Scientist: The target is a GYD domain-containing protein from unclassified candidate division Zixibacteria.

Target sequence: MATFIMAMTINPNAKKMHADLSQQVNNSFEVFALNNIKLSSLYATLGRYDYLAIFETADQAVAFRTASMINSKGILETETWPVIPYDEFSKLIL

Starting antibody Fv, numbered sequentially along each chain: VH: EVQLLESGGGLVQPGGSLRLSCAASGFNLDGLSMSWVRQAPGKGLEWVSSISGVIGMTYYADSVKGRFTISRDNSKNTLYLQMNSLRAEDTAVYYCARLPAIGDPEFDEMFVWGQGTTVTVSS VL: QAVLTQPASLSASPGASASLTCTLRSGINVGGKDIYWYQQKPGSPPQYLLRYYSDSDKQQGSGVPSRFSGSKDASANAGILLISGLQSEDEADYYCMIYHSNGYVFGGGTKLTVL

Modelled complex:
Amino acid sequence: MATFIMAMTINPNAKKMHADLSQQVNNSFEVFALNNIKLSSLYATLGRYDYLAIFETADQAVAFRTASMINSKGILETETWPVIPYDEFSKLIL
Amino acid sequence: EVQLLESGGGLVQPGGSLRLSCAASGFNLDGLSMSWVRQAPGKGLEWVSSISGVIGMTYYADSVKGRFTISRDNSKNTLYLQMNSLRAEDTAVYYCARLPAIGDPEFDEMFVWGQGTTVTVSS
Amino acid sequence: QAVLTQPASLSASPGASASLTCTLRSGINVGGKDIYWYQQKPGSPPQYLLRYYSDSDKQQGSGVPSRFSGSKDASANAGILLISGLQSEDEADYYCMIYHSNGYVFGGGTKLTVL
């Protein structure tokens, strides 16, 4: 199992940003479930990114497909990072 | 195979209550938006309620707000519609459905409907 | 005023084309909406046909014949379902649907008769 953080921003040119934006954002999150991903966490942020999702998958191809599908909907832009806990990372360098 | 199966319909008096169930098989409801749509005898389709996928926000048609409650139990992979203060105009076939998301063509095979369950409200 | 308006009925001959309209209420611009189309035959639940937003942003439902297509008429503020090469099995009720005001709205439906 590998852990990923997907950082997301609302696409400023989203063609459907009217009164329906919150529903369009929620619809974009359904891509995780459609790829059989159960989110560990989902956060709204106030910084550079608007949302952060944390999830695990055994197959990195699933993370690539999920990000590609969310990007293709045109509502959110994504940046996806593979991550490990710091204590696990420190064992790799010691 | 992806399937939805509604149950819990029946005959009820005005002011009564019913709980509809929708069992999903072949996919998990957790994280997917789901909807109830009804159709009165000889009439068109009317959206009733939706629950959003990840967050679980609930939405209702004005005609049912305050009387109906949509919910789901992910451990049972089942969607519910609690219907209270029923009226004669609530008489319909109630469908459980996965309605389309905006800009999401690769997901259309999951835009399934159940066969419906009939609710009759009369004295 | 209804959010979506569809003619109650339409007739067309086998092999011809039928153009089914879905007119949006004044104040809702068709250009900003995905228009979804469903087919319903007697005794059956509705079946998803297609979605149309623009020629570059559309989706055909799985197994839906290519003779079904979507378009928009901006001057009429309407979505359009075109069925070409009409066959007897195309006789059904057809509904349009949009997402609007945090919910879904269906049109009243059009009964298509294939004579």
């Amino acid at each position: 199992m590998a852990t990923f953080i997907m950082a997301m921003t609302i696409n400023p040119n989203a063609k459907k940003m009217h009164a329906d934006l919150s529903q369009q954002v929620n619809n974009s999150f359904e891509v995780f479930a459609l790829n059989n991903i159960k989110l560990s966490s989902l956060y709204a942020t106030l910084g550079r990114y608007d949302y952060l999702a944390i999830f695990e998958t055994a197959d990195q191809a699933v993370a690539f497909r999920t990000a590609s599908m969310i990007n293709s909907k045109g509502i959110l832009e994504t940046e996806t990072w593979p991550v490990i806990p710091y204590d696990e990372f420190s064992k790799l360098i010691l | 195979e992806v399937q939805l199966l509604e149950s819990g319909g029946g005959l009820v008096q005005p002011g009564g209550s019913l709980r509809l169930s929708c069992a999903a098989s072949g996919f998990n409801l957790d994280g997917l938006s789901m909807s109830w749509v009804r159709q009165a005898p000889g009439k068109g389709l009317e959206w009733v309620s939706s629950i959003s996928g990840v967050i679980g926000m609930t939405y209702y048609a004005d005609s049912v707000k305050g009387r109906f409650t949509i919910s789901r139990d992910n451990s049972k992979n089942t969607l519910y519609l609690q219907m209270n203060s029923l009226r004669a105009e609530d008489t319909a076939v109630y469908y459980c459905a996965r309605l389309p998301a905006i800009g999401d063509p690769e997901f259309d095979e999951m835009f399934v409907w159940g066969q419906g369950t009939t609710v009759t409200v009369s004295s | 005023q209804a959010v979506l308006t569809q003619p109650a009925s339409l007739s067309a001959s086998p092999g011809a084309s039928a153009s089914l309209t879905c007119t949006l209420r004044s104040g809702i611009n068709v250009g900003g909406k995905d228009i979804y189309w469903y087919q319903q035959k007697p005794g059956s639940p509705p079946q998803y046909l297609l979605r149309y937003y623009s020629d570059s942003d559309k989706q055909q439902g799985s197994g839906v014949p290519s003779r079904f297509s979507g378009s928009k008429d901006a001057s009429a503020n309407a979505g359009i379902l075109l069925i070409s090469g009409l066959q007897s099995e195309d006789e059904a009720d057809y509904y349009c649907m949009i997402y609007h005001s945090n919910g879904y709205v269906f049109g009243g439906g059009t009964k298509l008769t294939v004579l």

All structures and binding effects here are computed, not measured.

What is the expected outcome of heavy-chain Ser33→Trp? This CDR-H1 serine hydrogen-bonds to target Glu30 through both its side chain and its backbone.

Colleague: Probably diminished binding. The candidate has no reliable modelled pose, so its contacts are unknown. Tryptophan may simply be too large for a position so close to the target.

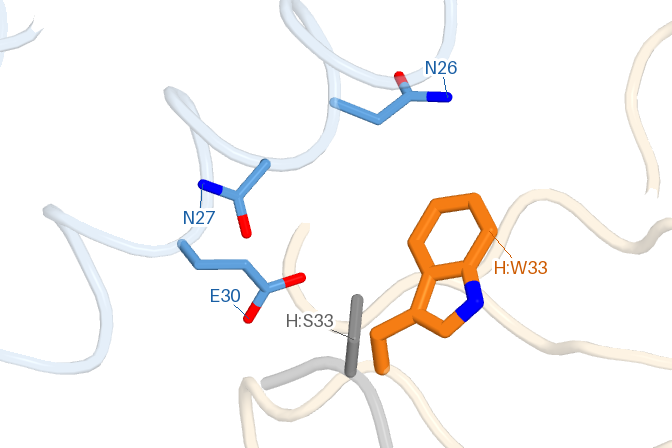
Heavy-chain Ser33→Trp, with the old side chain in gray, the new one in orange and target Asn26, Asn27 and Glu30 in blue. The close-ups each come from a single predicted structure, whose polar contacts are dashed; only those that persist from model to model count as bonds in the text.

Scientist: Heavy-chain Asp30, also in CDR-H1, forms a salt bridge with target Lys38. Does Asp30→Val cost us anything?

Colleague: Yes, predicted binding weakens, and no dependable pose emerges. Valine cannot pair with a lysine's positive charge, so losing the salt bridge is the likely cause.

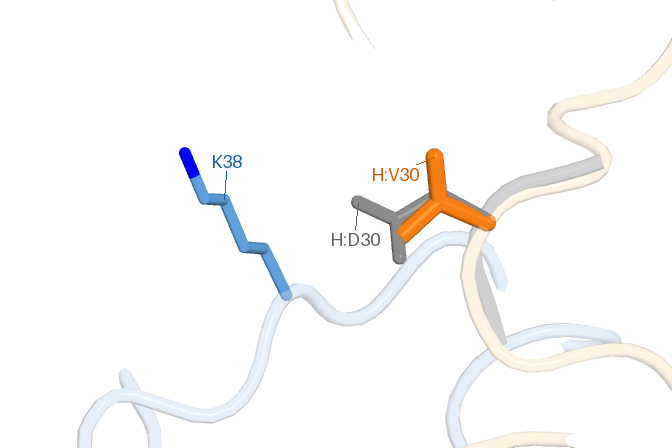
Heavy-chain Asp30→Val beside target Lys38.

Scientist: In CDR-H2, heavy-chain Gly53 only grazes target Glu30. True or false: Gly53→Arg would boost affinity.

Colleague: False; predicted affinity goes down. Arginine looks like a natural partner for glutamate, but this candidate cannot be placed with confidence. The loop may need glycine's small size or backbone flexibility.

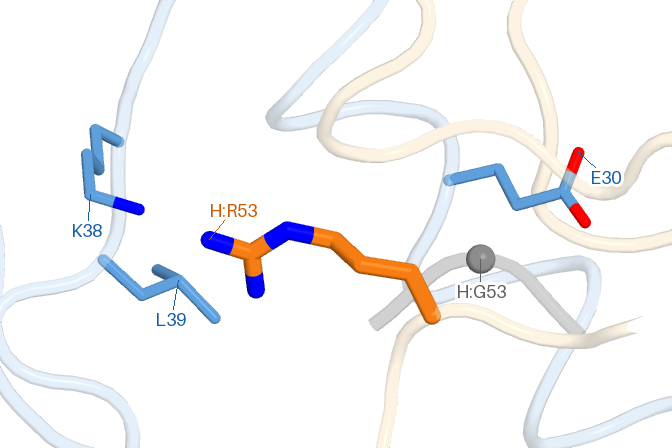
Heavy-chain Gly53→Arg laid onto the earlier design's pose, with target Glu30, Lys38 and Leu39.

Scientist: Heavy-chain Leu32 in CDR-H1 rests against target Ala33 and Leu34. What should we expect from Leu32→Lys?

Colleague: Probably weaker binding, so the starting design stays. There is no trustworthy pose to inspect, but pressing a charge against those nonpolar side chains would plausibly be costly.

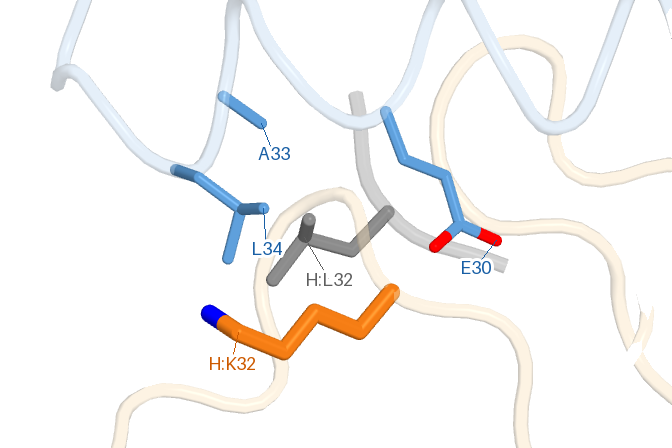
Heavy-chain Leu32→Lys with target Glu30, Ala33 and Leu34.

Scientist: Heavy-chain Ser52 in CDR-H2 just brushes target Asn26. Is there a cost to Ser52→Trp?

Colleague: No, it is predicted to gain binding, and it becomes the best design so far. The tryptophan lies against target Ser22, Gln23 and Asn26, while heavy-chain Ile102 gains a backbone hydrogen bond to target Asn27. The broad ring probably covers a stretch of helix that serine could hardly reach.

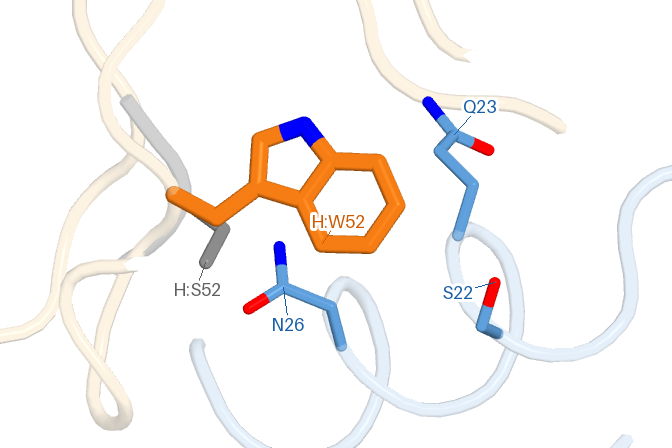
Heavy-chain Ser52→Trp with target Ser22, Gln23 and Asn26.

Scientist: Besides that backbone bond, heavy-chain Ile102 in CDR-H3 now sits against target Gln23 and Gln24. True or false: Ile102→Val would raise affinity.

Colleague: True, computed affinity goes up, and the mutation is carried forward with heavy-chain Trp52. The valine makes only glancing contact with target Gln24, Asn27 and Lys73, so the contacts don't explain the gain.

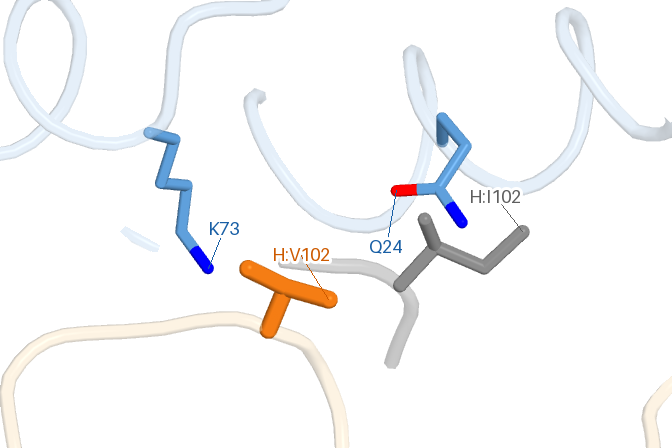
Heavy-chain Ile102→Val, with the old binder laid onto the new pose, near target Gln24 and Lys73.

Scientist: Light-chain Tyr53 in CDR-L2 leans on target Met17 and His18 and hydrogen-bonds to that methionine's backbone. What is the expected outcome of Tyr53→Phe?

Colleague: Probably improved binding, so it joins the best design so far. Phenylalanine keeps the packing against both residues and gives up the hydrogen bond. Perhaps that bond never repaid the cost of stripping water from the tyrosine's hydroxyl.

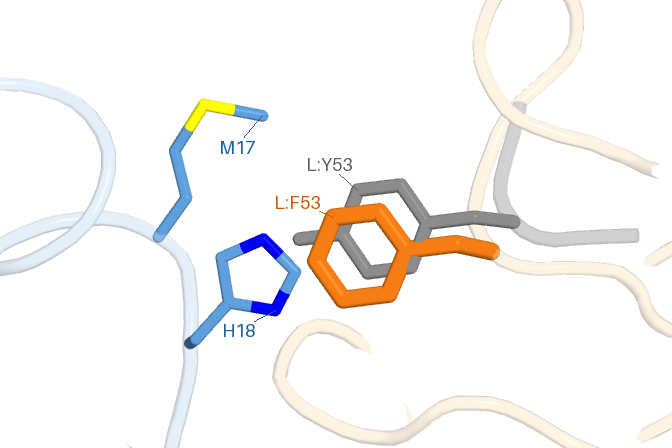
Light-chain Tyr53→Phe with target Met17 and His18.

Scientist: Heavy-chain Ser33 now hydrogen-bonds to target Asn26 as well as Glu30, and still has its backbone bond to the glutamate. Does Ser33→Arg cost us binding?

Colleague: Yes, the predicted loss is large. Arginine keeps the backbone bond, lies against target Glu30 and hydrogen-bonds to target Asn27, as does the backbone of heavy-chain Val102. But the pose moves: light-chain Lys33 loses its packing against target Ala19 and Asp20, and light-chain Asp34 its hydrogen bond to target Gln24. Making room for a long side chain seems to disturb the light chain's hold.

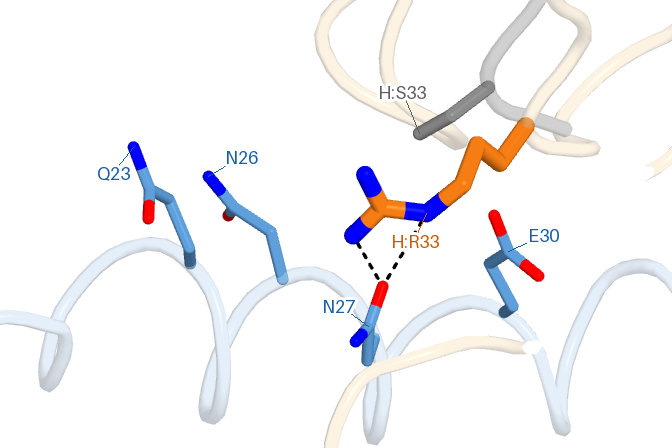
Heavy-chain Ser33→Arg with target Gln23, Asn26, Asn27 and Glu30.

Scientist: Heavy-chain Trp52 covers target Ser22, Gln23 and Asn26. True or false: Trp52→Arg would boost affinity.

Colleague: False; predicted affinity falls sharply. The arginine and light-chain Tyr99 each gain a hydrogen bond to target Gln23, but the ring's packing is gone. Heavy-chain Ser33 also loses its bond to target Asn26, heavy-chain Val54 its contact with target Phe29, and light-chain Lys33 its contact with target Ala19. New polar bonds apparently cannot replace a broad, flat surface here.

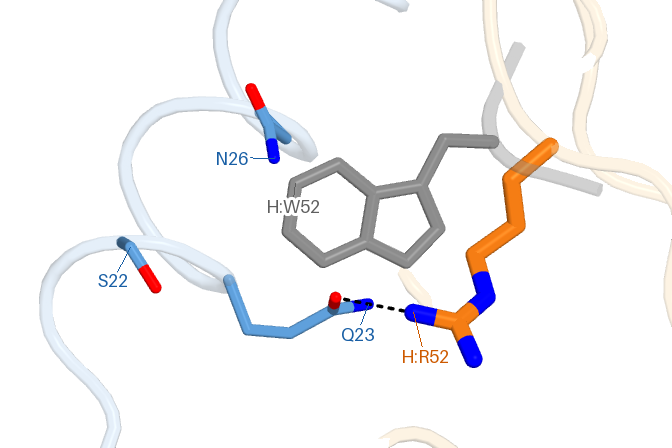
Heavy-chain Trp52→Arg with target Ser22, Gln23 and Asn26.

Scientist: In the best design so far, heavy-chain Leu32 touches target Glu30, Ala33 and Leu34. What is expected of Leu32→Lys in this setting?

Colleague: Probably much weaker binding, again without a reliable pose. Neither the nearby glutamate nor the gains elsewhere rescue lysine, which suggests that nonpolar packing matters at this position.

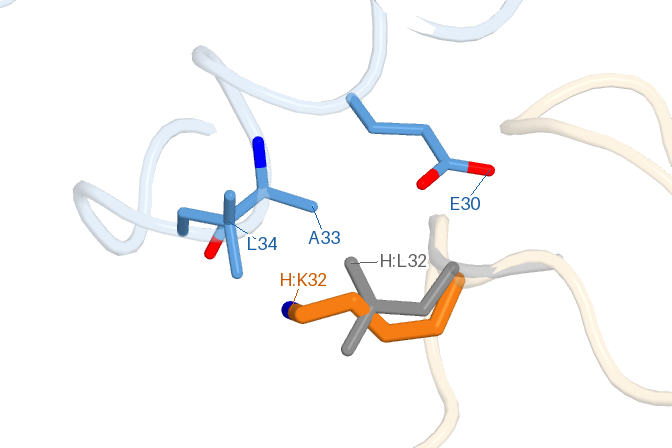
Heavy-chain Leu32→Lys laid onto the earlier design's pose, with target Glu30, Ala33 and Leu34.

Scientist: Does heavy-chain Ser33→His cost anything, given the serine's hydrogen bonds to target Asn26 and Glu30?

Colleague: Yes, a great deal of predicted binding is lost, and the candidate's placement is uncertain. Histidine can form hydrogen bonds too, so bulk is the likelier problem, as with tryptophan and arginine.

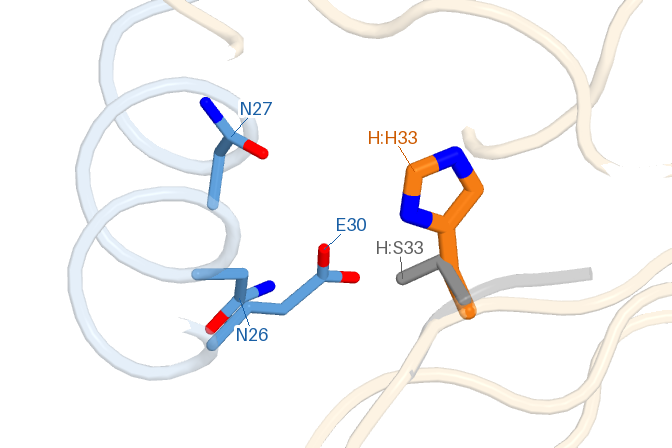
Heavy-chain Ser33→His with target Asn26, Asn27 and Glu30.

Scientist: Heavy-chain Arg98, at the base of CDR-H3, makes a salt bridge with target Glu30. True or false: Arg98→Gly would increase affinity.

Colleague: False; computed affinity drops steeply, and no convincing pose remains. Glycine removes the glutamate's charge partner and may also loosen the loop. This candidate cannot separate those effects.

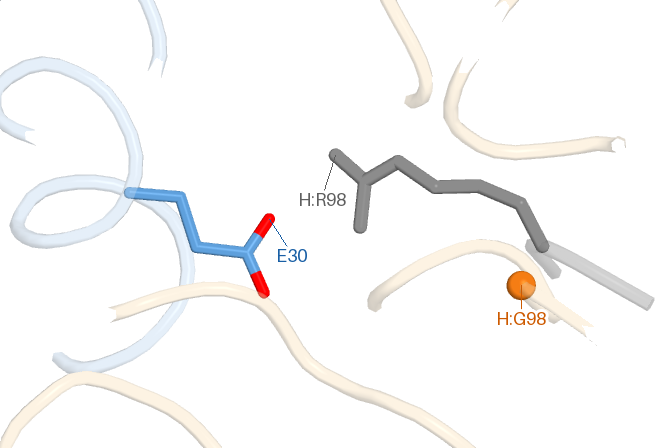
Heavy-chain Arg98→Gly beside target Glu30.

Scientist: Heavy-chain Gly31 in CDR-H1 lightly touches target Glu30 and Ala33. What is the expected outcome of Gly31→Tyr?

Colleague: Probably greatly diminished binding. The tyrosine settles against target Lys38, but heavy-chain Asp30 loses its salt bridge to that lysine, and light-chain Lys33 its packing against target Ala19 and Asp20. The ring seems to displace better interactions than the one it adds.

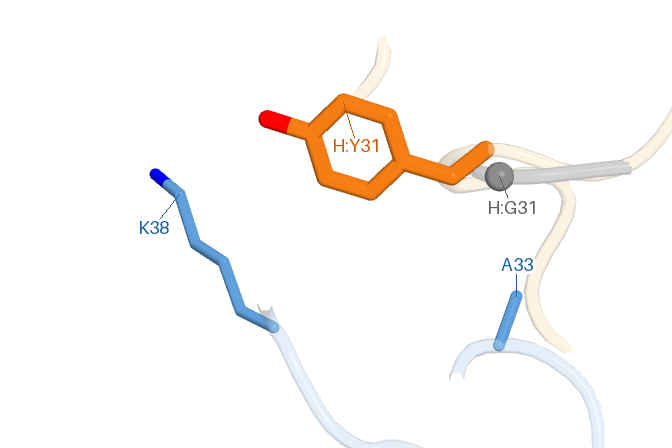
Heavy-chain Gly31→Tyr with target Ala33 and Lys38.

Scientist: Heavy-chain Pro100 in CDR-H3 has no persistent contact with the target. Does Pro100→Gln cost us anything?

Colleague: No, it gains predicted binding and becomes the best design so far. Glutamine hydrogen-bonds to target Gln23, and heavy-chain Val102 gains a backbone hydrogen bond to target Lys73. The amide likely suits this polar stretch of helix, and removing proline may let the loop settle more comfortably.

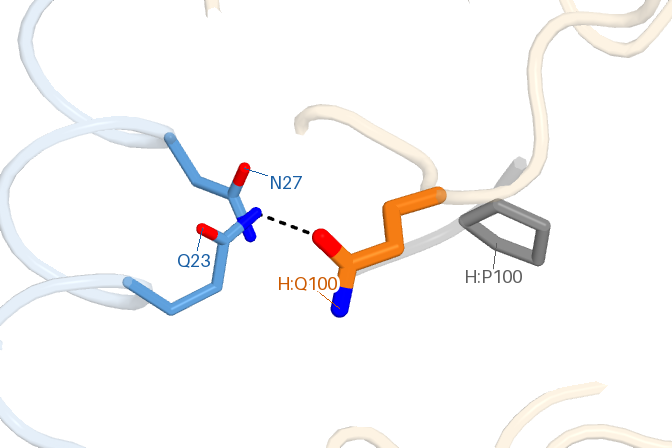
Heavy-chain Pro100→Gln with target Gln23 and Asn27.

Scientist: Heavy-chain Thr58 in CDR-H2 also lacks a lasting target contact. True or false: Thr58→Ile would boost affinity.

Colleague: False; predicted affinity stays about level, and threonine is retained. Isoleucine doesn't engage the target either, which is probably why the swap matters so little.

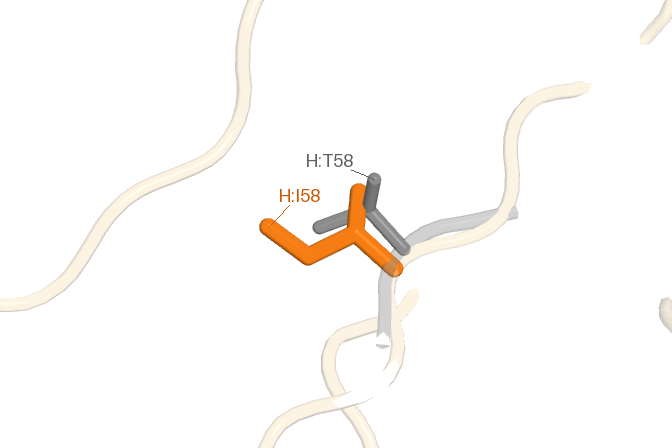
Heavy-chain Thr58→Ile, with no target residue close enough to be drawn.

Scientist: What should we expect from heavy-chain Ser33→Thr, where the serine still bonds to target Asn26 and Glu30?

Colleague: Probably unchanged binding, so serine stays. Threonine makes the same side-chain and backbone hydrogen bonds, and its extra methyl group appears small enough to fit.

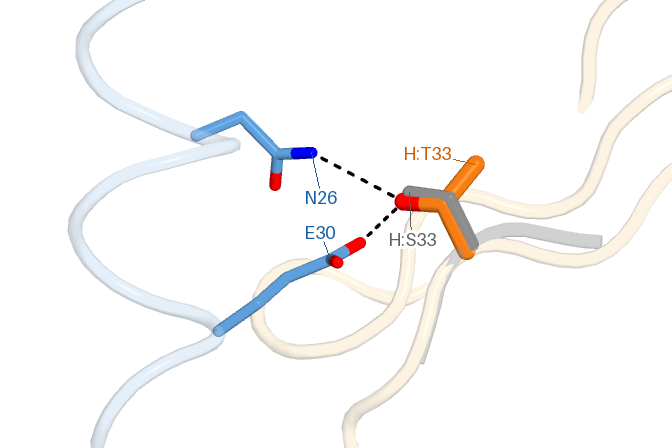
Heavy-chain Ser33→Thr with target Asn26 and Glu30.

Scientist: Does heavy-chain Ser33→Gly cost us binding? It removes the hydroxyl that reaches target Asn26 and Glu30.

Colleague: No real cost; predicted binding holds, though the mutation isn't carried forward. Glycine keeps only the backbone bond to target Glu30. Elsewhere, heavy-chain Trp52 loses contact with target Ser22, and heavy-chain Val102 its backbone bond to target Lys73. Across the substitutions at this serine, small size seems to matter more than the hydroxyl's bonds.

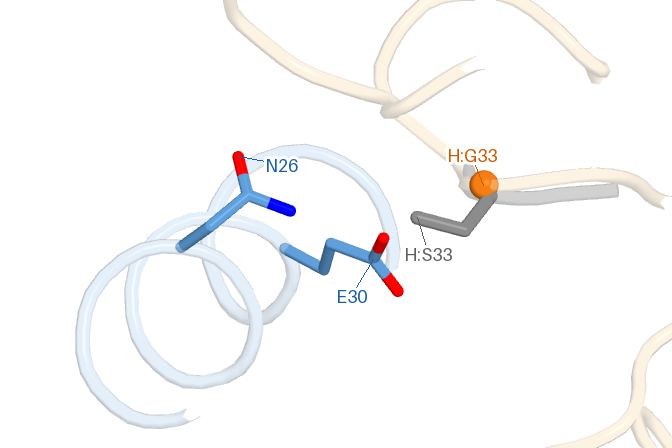
Heavy-chain Ser33→Gly with target Asn26 and Glu30.

Scientist: Light-chain Phe53 rests on target Met17 and His18. True or false: Phe53→Met would raise affinity.

Colleague: False; modelled affinity is about the same, and phenylalanine stays. Methionine lies against the same residues, suggesting that a sizeable nonpolar side chain is enough, aromatic or not.

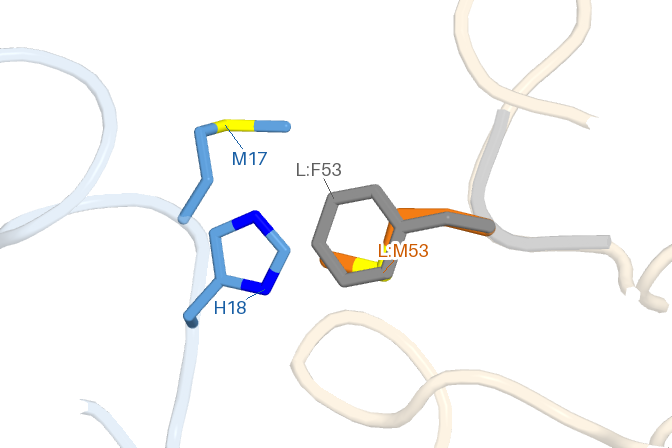
Light-chain Phe53→Met with target Met17 and His18.

Scientist: Which design comes out best overall?

Colleague: The one with heavy-chain Ser52→Trp/Pro100→Gln/Ile102→Val and light-chain Tyr53→Phe. It is predicted to bind far better than the starting design, with a confidently modelled interface.

Its sequence is: VH: EVQLLESGGGLVQPGGSLRLSCAASGFNLDGLSMSWVRQAPGKGLEWVSSIWGVIGMTYYADSVKGRFTISRDNSKNTLYLQMNSLRAEDTAVYYCARLQAVGDPEFDEMFVWGQGTTVTVSS VL: QAVLTQPASLSASPGASASLTCTLRSGINVGGKDIYWYQQKPGSPPQYLLRYFSDSDKQQGSGVPSRFSGSKDASANAGILLISGLQSEDEADYYCMIYHSNGYVFGGGTKLTVL

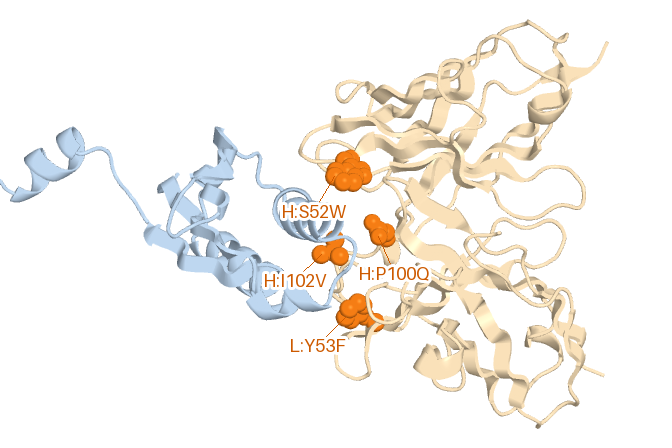
The whole final complex, with the target in pale blue, the binder in pale orange and the side chains that differ from the start as orange spheres.

Scientist: So what does this target want from a binder?

Colleague: The predictions favor an interface built around target Glu30 and its helix. That means a positive partner at heavy-chain Arg98, a small residue at heavy-chain position 33 whose backbone can bond to the glutamate, and nonpolar heavy-chain Leu32 against target Ala33 and Leu34. Nearby, acidic heavy-chain Asp30 pairs with target Lys38.

They also favor a broad aromatic ring at heavy-chain position 52, an amide at heavy-chain position 100 to reach target Gln23, and a nonpolar side chain at light-chain position 53 against target Met17 and His18. Valine is preferred to isoleucine at heavy-chain position 102, for unclear reasons.

Other modelled contacts are untested by mutation. Heavy-chain Val54, Phe107 and Met110 together cover target Phe29, Leu34 and Met69, while salt bridges join heavy-chain Glu106 to target Arg65 and light-chain Lys33 to target Asp20.

The predictions disfavor bulky residues at heavy-chain positions 31, 33 and 53, a positive charge in place of heavy-chain Leu32 or Trp52, and removal of the salt bridges to target Glu30 and Lys38. They suggest weighing any new contact against what it displaces elsewhere.